The target is a transglycosylase from Rhodobacterales, possibly just one domain of the protein. The site is a patch of helices and loops, with hydrophobic side chains and exposed backbone bordered by charged residues.

Target sequence: MTRQTQAIRRRTVLGALPLLALAACGDRGGFAFAARPTESPAENLATRTAGSPAPGRRPARRPSSRPSSRTASSATASDPPLYPNETPELRVLINRWADHYRVPRDLVHAQVKRESRHQPHVRAGPYWGLMQLLPQTARTMGFSGPNERLLDPDVNLQYGVKYLAGAWLVSGGDKTQAMKWYARGYYYEAKRLGLLKETGLI

The binder is a 118-residue nanobody, numbered sequentially rather than by an antibody scheme, and it starts as: QVQLQESGGGLVQPGGSLRLSCAASGSISSILWMGWYRQVPGKERELVATISDGGYTRFADSARGRFTISRGNAKNTVYLQMNNLKPEDTAVYYCWSLTLGPRGGDTWGQGTQVTVSS

The two are predicted to dock like this:
Amino acid sequence: MTRQTQAIRRRTVLGALPLLALAACGDRGGFAFAARPTESPAENLATRTAGSPAPGRRPARRPSSRPSSRTASSATASDPPLYPNETPELRVLINRWADHYRVPRDLVHAQVKRESRHQPHVRAGPYWGLMQLLPQTARTMGFSGPNERLLDPDVNLQYGVKYLAGAWLVSGGDKTQAMKWYARGYYYEAKRLGLLKETGLI
Amino acid sequence: QVQLQESGGGLVQPGGSLRLSCAASGSISSILWMGWYRQVPGKERELVATISDGGYTRFADSARGRFTISRGNAKNTVYLQMNNLKPEDTAVYYCWSLTLGPRGGDTWGQGTQVTVSS
């Protein structure tokens, strides 16, 4: 087990080749998860605001929300209004993964808004889906399978929020810095803080 | 299962100083960051200063140079020394911690009022 993991790590370093910005990182081990190109995807995000598809809506049986014994179920709506492209089902997924990884919900929502404006099928250059993951980043977080699975919002959030959780840990509680670490990579900061294992980077 | 208790808030004149303390109890062995946020009514909580278990610090720009943060020897207490206080520093100050592990995450104290009257 460990030997294959080590061999995979070496191939992963070599295989992380679409790497114009990585050249700036030098010999840092090839864990530099590439920073997004500056704002060029904004047009793609705007074009994609036209719509989350609504196909595959078989869940007609969704309980209309839980009728609470307190009858205050309708009065518990302290959640913010849905974002323009956010469906109720997507809200549930985002909050579930945020809670699973213990990342503040508003931080996850801010990152999703920045990356795709809540549109699960966005592709922008080498970046995939709701949280605009590089496939190499997703694989480092434990993803396996074809890259197209990263357009499934549940899969994308599973690995994207895990990656954001590491950025949150190295940020020291600064949500703005966490978002910057997400975008540019945080391998060396995690190493400096002694957090490589805890962030899943090793 | 971390509990945080703040102390040291109060009323002070502009230019004055206060020292806030926060004691953590409960399951404290995995605390990675401790520190302080503040909240002015009607605004979101904002980070003031945090310190890691290894001594690394983070500061908001508004606090840099006027405030210092330190951790006690037992690593379960943090202090915020606030100097040259200004009316804009008036807020409720919350102790905050971030804990590693499968049940980790952030925890908040109940808050202590700091008032800088002009």

Everything said here about structures and binding comes from computation, not measurement.

In the starting model, the binder's W33, Y37, T50 and R58 hydrogen-bond to the target backbone at L169, G173, G172 and V170, respectively. Binder R58 also forms a salt bridge with target E189. The binder's L32, W96, L98 and L100 cover the target's W168/L169 region, its Y56 lies against target R192 and L193, and the backbone of its G104 hydrogen-bonds to target R102. Each mutant is built on the best design so far and compared with it.

For this binder, T50M with G104L and D106W is predicted to hinder binding severely. No reliable pose emerges, so the new contacts are unknown. Methionine lacks the hydroxyl with which T50, in CDR2, can bond to the backbone of target G172, and the other replacements add bulk to CDR3. Any of them could be responsible.

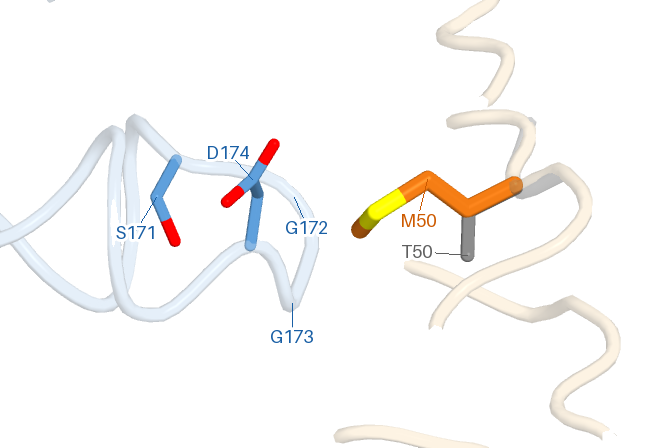
T50M overlaid on the earlier pose near target S171 to D174, with the old side chain gray, the new one orange and target residues blue. In every panel, a dashed line is a polar contact in that particular model; the text goes by what most predictions agree on, which may be fewer bonds.

The next mutant carries L98T, G104F and D106A, and its predicted affinity is far below that of the best design so far. Again there is no dependable pose. Threonine offers less hydrophobic surface than the leucine lying on target W168 and L169, while phenylalanine may crowd the loop near target R102.

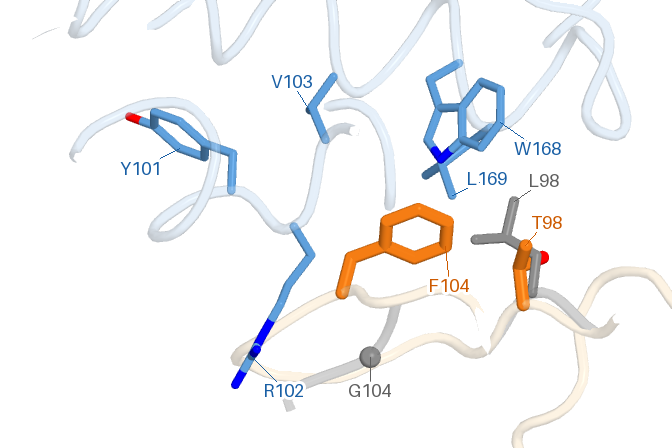
G104F and L98T overlaid on the earlier pose, with target R102, W168 and L169.

Against the same baseline, G101T alone sharply lowers computed affinity and leaves the pose uncertain. This CDR3 glycine has no steady target contact, so contacts don't explain the result. Perhaps the loop, in this sequence context, needs a backbone shape that glycine adopts more easily.

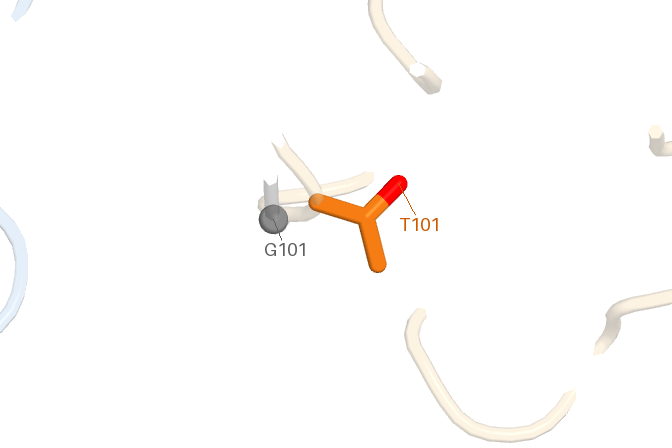
G101T overlaid on the earlier pose, with no target residue close enough to draw.

With L32F, Y56G and L100N in place, predicted binding falls steeply, and the model cannot place the binder with confidence. The original leucines, in CDR1 and CDR3, both rest on target L169, and Y56 covers target R192 and L193. Enlarging one leucine, making the other polar and removing the ring plausibly spoils the hydrophobic fit.

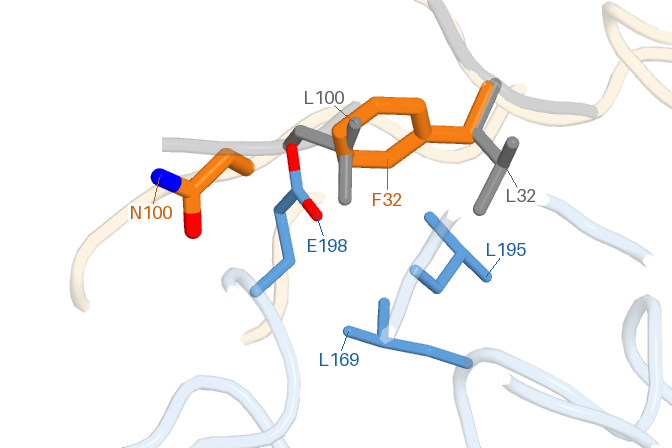
L100N and L32F overlaid on the earlier pose, with target L169, L195 and E198.

For this binder, D106Q is predicted to help binding greatly. The CDR3 aspartate has no steady partner, whereas glutamine lies against target W168. A longer, neutral side chain probably sits more comfortably beside an aromatic ring, though losing the charge may matter in itself. This becomes the best design so far.

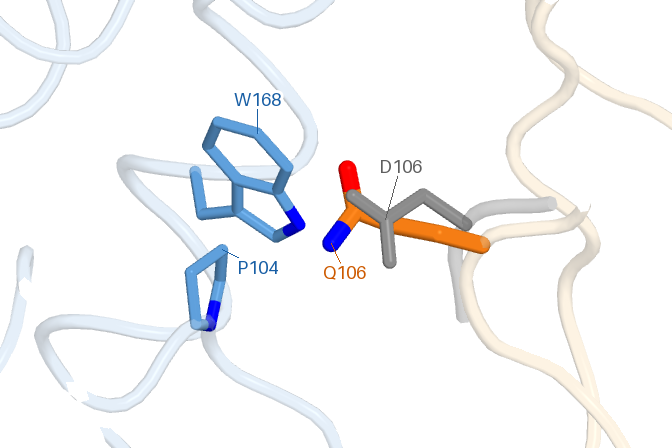
D106Q with target P104 and W168.

The following mutant adds T99N, L100K and R103P to CDR3; modelled affinity increases, and all three are carried forward. Binder K100 trades the leucine's contact with target L169 for L195 and stays against E198, a reasonable setting for a long chain with a positive tip. P103 rests on target R102, which the arginine only grazed, and removes a possible charge repulsion. N99 just brushes target L169.

The individual contributions can't be separated. The gain comes even though binder P102 loses its backbone hydrogen bond to target R102 and Q106 loses its packing on target W168.

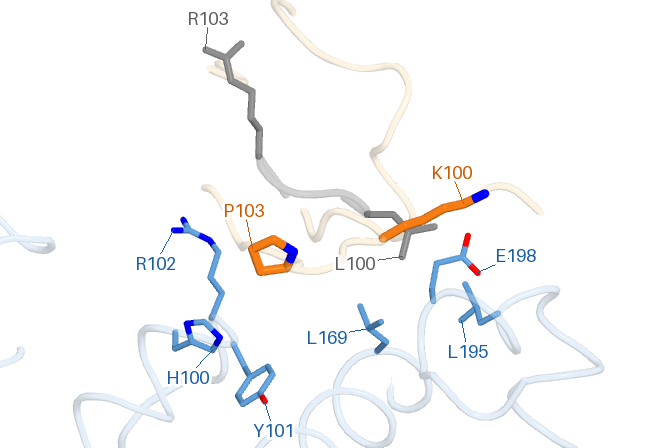
L100K and R103P with target R102, L169, L195 and E198.

Relative to that design, G54V with G101T and G105A raises predicted affinity, making this the best design so far. The replacements themselves touch little: V54 in CDR2 brushes target R192 and L193, T101 gives up the glycine's slight contact with target E198, and A105 grazes target R102 as before.

The pose shifts, however. Binder K100 gains a hydrogen bond to the backbone of target G194. At target R102, binder P102 now makes close contact and P103 gains a backbone hydrogen bond, while G104 loses its own. Replacing glycines may favor this arrangement. G101T was very damaging alone in the starting design, so its effect seems to depend on the surrounding sequence.

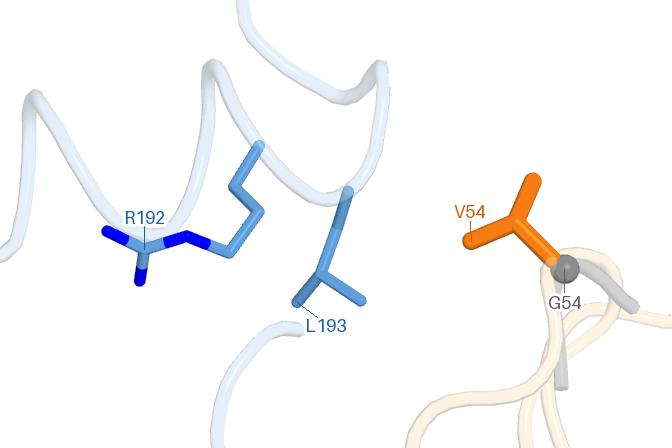
G54V with target R192 and L193.

With S52R, L98I and G104F in place, computed binding drops a long way. The new contacts look attractive: R52 in CDR2 bonds to the backbone of target L193, I98 keeps the leucine's partners, and F104 reaches target A165, L169 and E198. But the binder moves, its W33 leaves target L193, and its K100 loses target G194 and L195. The added bulk may displace better contacts than it makes.

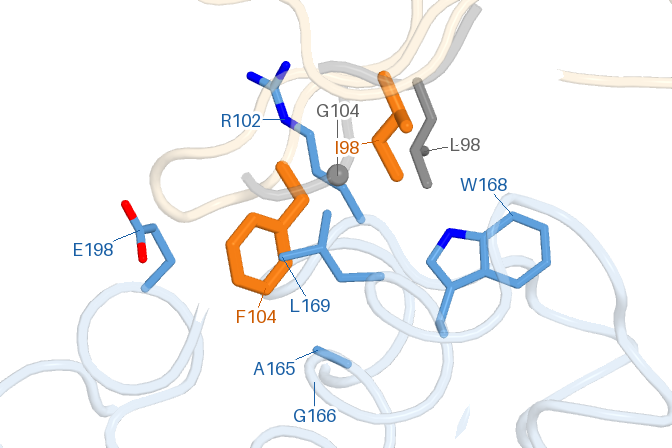
G104F and L98I with target R102, A165, W168, L169 and E198.

For this binder, V54S with Y56R and L98Y is expected to hinder binding badly. R56 keeps the tyrosine's partners but puts a positive charge next to target R192, a likely penalty. S54 only brushes target L193, and Y98 adds a hydrogen bond to target W168. The pose shifts, and binder R58 no longer rests on target S171.

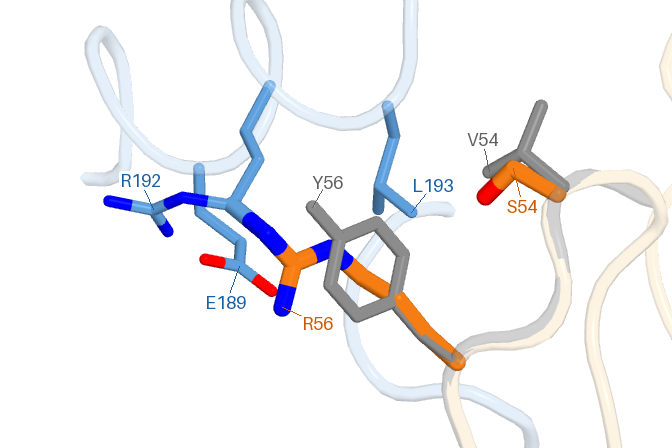
Y56R and V54S with target E189, R192 and L193, the old binder overlaid on the new pose.

The mutant with W96N, N99I and G104V shows a large decrease in predicted affinity and has no trustworthy pose. Binder W96 spreads its rings over target W168, G172 and G173, an area that asparagine is too small to cover. That is a plausible cause, but the other two replacements, both at light contacts with target L169, also put branched side chains into CDR3.

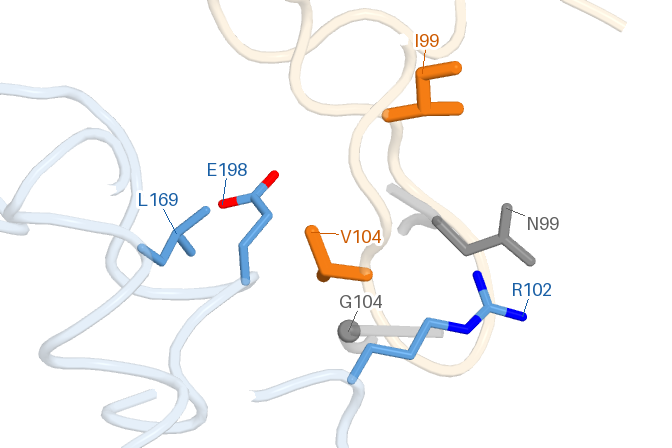
G104V and N99I with target R102, L169 and E198.

Compared with the best design so far, L98M with N99F and P102G lowers modelled affinity greatly. M98 and F99 touch the same target residues as their predecessors, but G102 only grazes target R102, where the proline sat snugly. The pose shifts, and the hydrogen bonds from binder K100 to target G194 and from binder P103 to target R102 disappear. Losing proline's rigidity may loosen the loop.

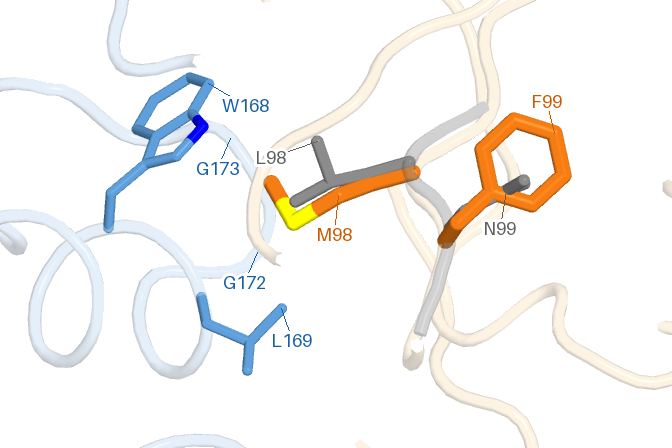
L98M and N99F with target W168, L169, G172 and G173.

With W33M, Y56N and G104I in place, predicted binding plunges and no clear pose remains. Binder W33, in CDR1, both bonds to the backbone of target L169 and lies on G172 and L193. Methionine has neither its ring NH nor its flat face. The mutant also removes the neighboring tyrosine ring and enlarges binder position 104, so the blame may be shared.

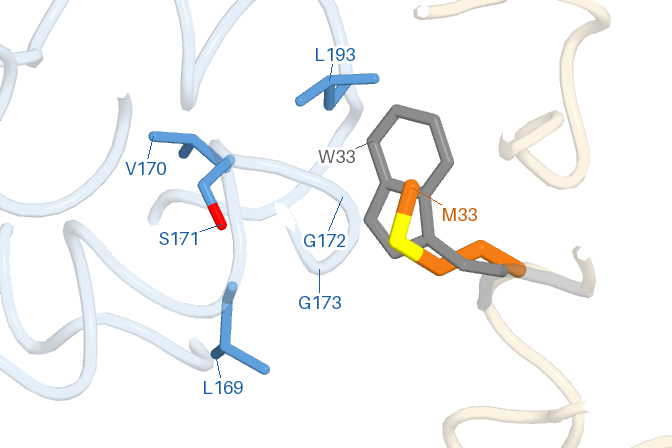
W33M overlaid on the earlier pose, with target L169, G172 and L193.

For this binder, Y56L with L98S and N99D is predicted to hinder binding heavily, again without a reliable pose. Leucine may be a poor substitute for a flat ring against target R192 and L193. In CDR3, serine and aspartate bring polarity and charge to the hydrophobic surface around target L169.

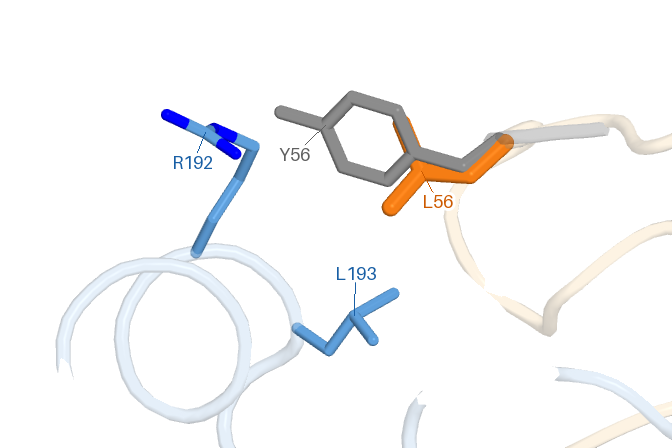
Y56L overlaid on the earlier pose, with target R192 and L193.

The next mutant has Y56D, G104N and Q106R, and its computed affinity is much decreased. D56 forms a salt bridge with target R192 but also sits near the negative E189. N104 fits among target R102, W168 and L169 and bonds to the backbone of A165, while R106 rests on target P104. Meanwhile the pose shifts, and binder W33, L47 and R58 lose their packing on target L193, G173 and S171, respectively. The new polar contacts apparently don't compensate.

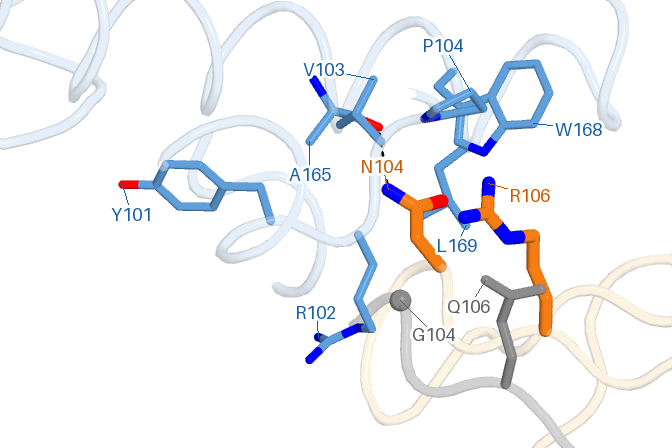
G104N and Q106R with target R102, P104, A165, W168 and L169.

With the best design so far as the baseline, R58F with N99S and P103F lowers predicted affinity by a wide margin. F58 lies on target D174 and Q177, giving up the arginine's bonds to V170 and E189. F103 keeps the proline's contacts and adds target A165, and S99 changes little. The binder shifts, and its K100 loses target G194 and E198, perhaps because the larger ring repositions CDR3.

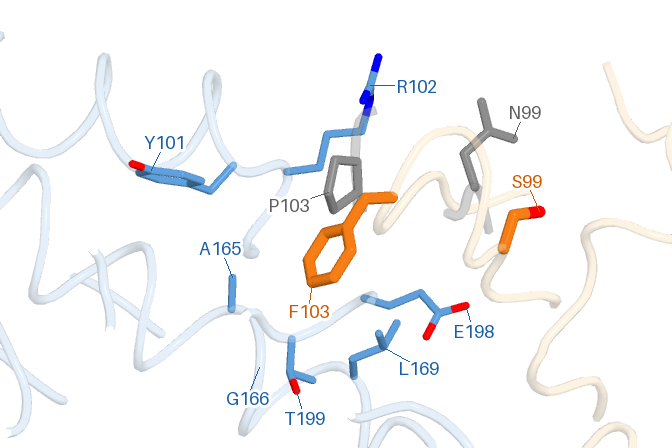
P103F and N99S with target R102, A165, L169 and E198.

With N99D, P103Y and A105R in place, modelled binding falls, though less drastically. Y103 keeps the backbone bond to target R102 but lies on target Y101 and R102 instead of L169 and E198. R105 brings a like charge up to target R102, probably unfavorably, and D99 still only brushes target L169. In the shifted pose, binder K100 loses its bond to target G194, and binder P102 and R58 lose packing.

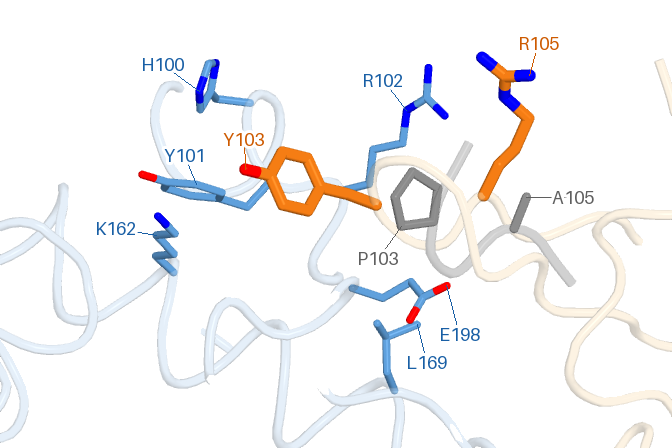
P103Y and A105R with target Y101, R102, L169 and E198.

For this binder, R58Q with F59L and A105F is predicted to be roughly binding-neutral, and it is not carried forward. The pose shifts, and Q58 hydrogen-bonds to target D174 in place of the arginine's bonds to V170 and E189. L59 loses a faint contact with target D174, and F105 grazes target R102 as alanine did. The salt bridge therefore seems replaceable, at least in this combination.

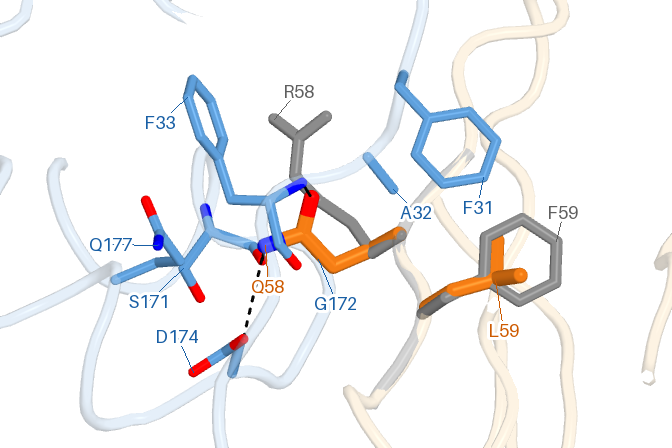
R58Q and F59L with target S171, G172, D174 and Q177, the old binder overlaid on the new pose.

The best design overall carries G54V, T99N, L100K, G101T, R103P, G105A and D106Q. It has a confidently modelled interface and is predicted to bind far better than the start.

Final sequence: QVQLQESGGGLVQPGGSLRLSCAASGSISSILWMGWYRQVPGKERELVATISDVGYTRFADSARGRFTISRGNAKNTVYLQMNNLKPEDTAVYYCWSLNKTPPGAQTWGQGTQVTVSS

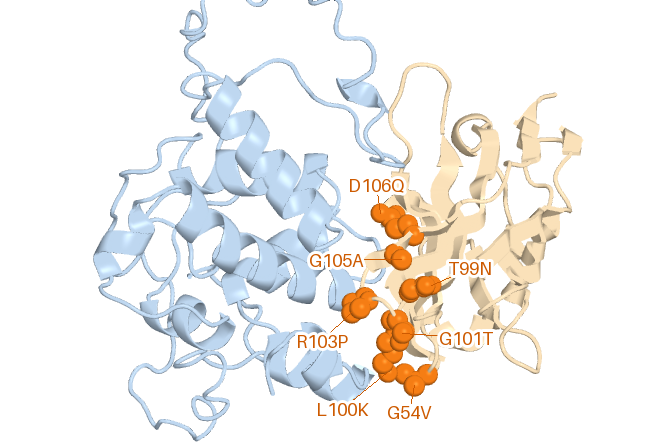
The final complex, with the target pale blue, the binder pale orange and the side chains that differ from the start as orange spheres.

The predictions favor a binder that covers target W168, L169, L193 and L195 with hydrophobic side chains and hydrogen-bonds to the backbone from L169 to G173. In this nanobody, that means keeping L32, W33, Y37, L47, T50, Y56, W96 and L98. Binder position 58 appears to want a hydrogen-bonding side chain, either arginine or glutamine.

In CDR3, the predictions favor lysine at 100 reaching target G194, L195 and E198, prolines at 102 and 103 against target R102, and glutamine over aspartate at 106, the only gain traced to a single replacement. They argue against positive charges beside target R102 or R192, and against new contacts that pull the binder off its existing ones. Every mutant that replaces binder Y56, L98 or G104 is predicted to bind far worse, so those are best left alone, though each was only changed alongside other residues.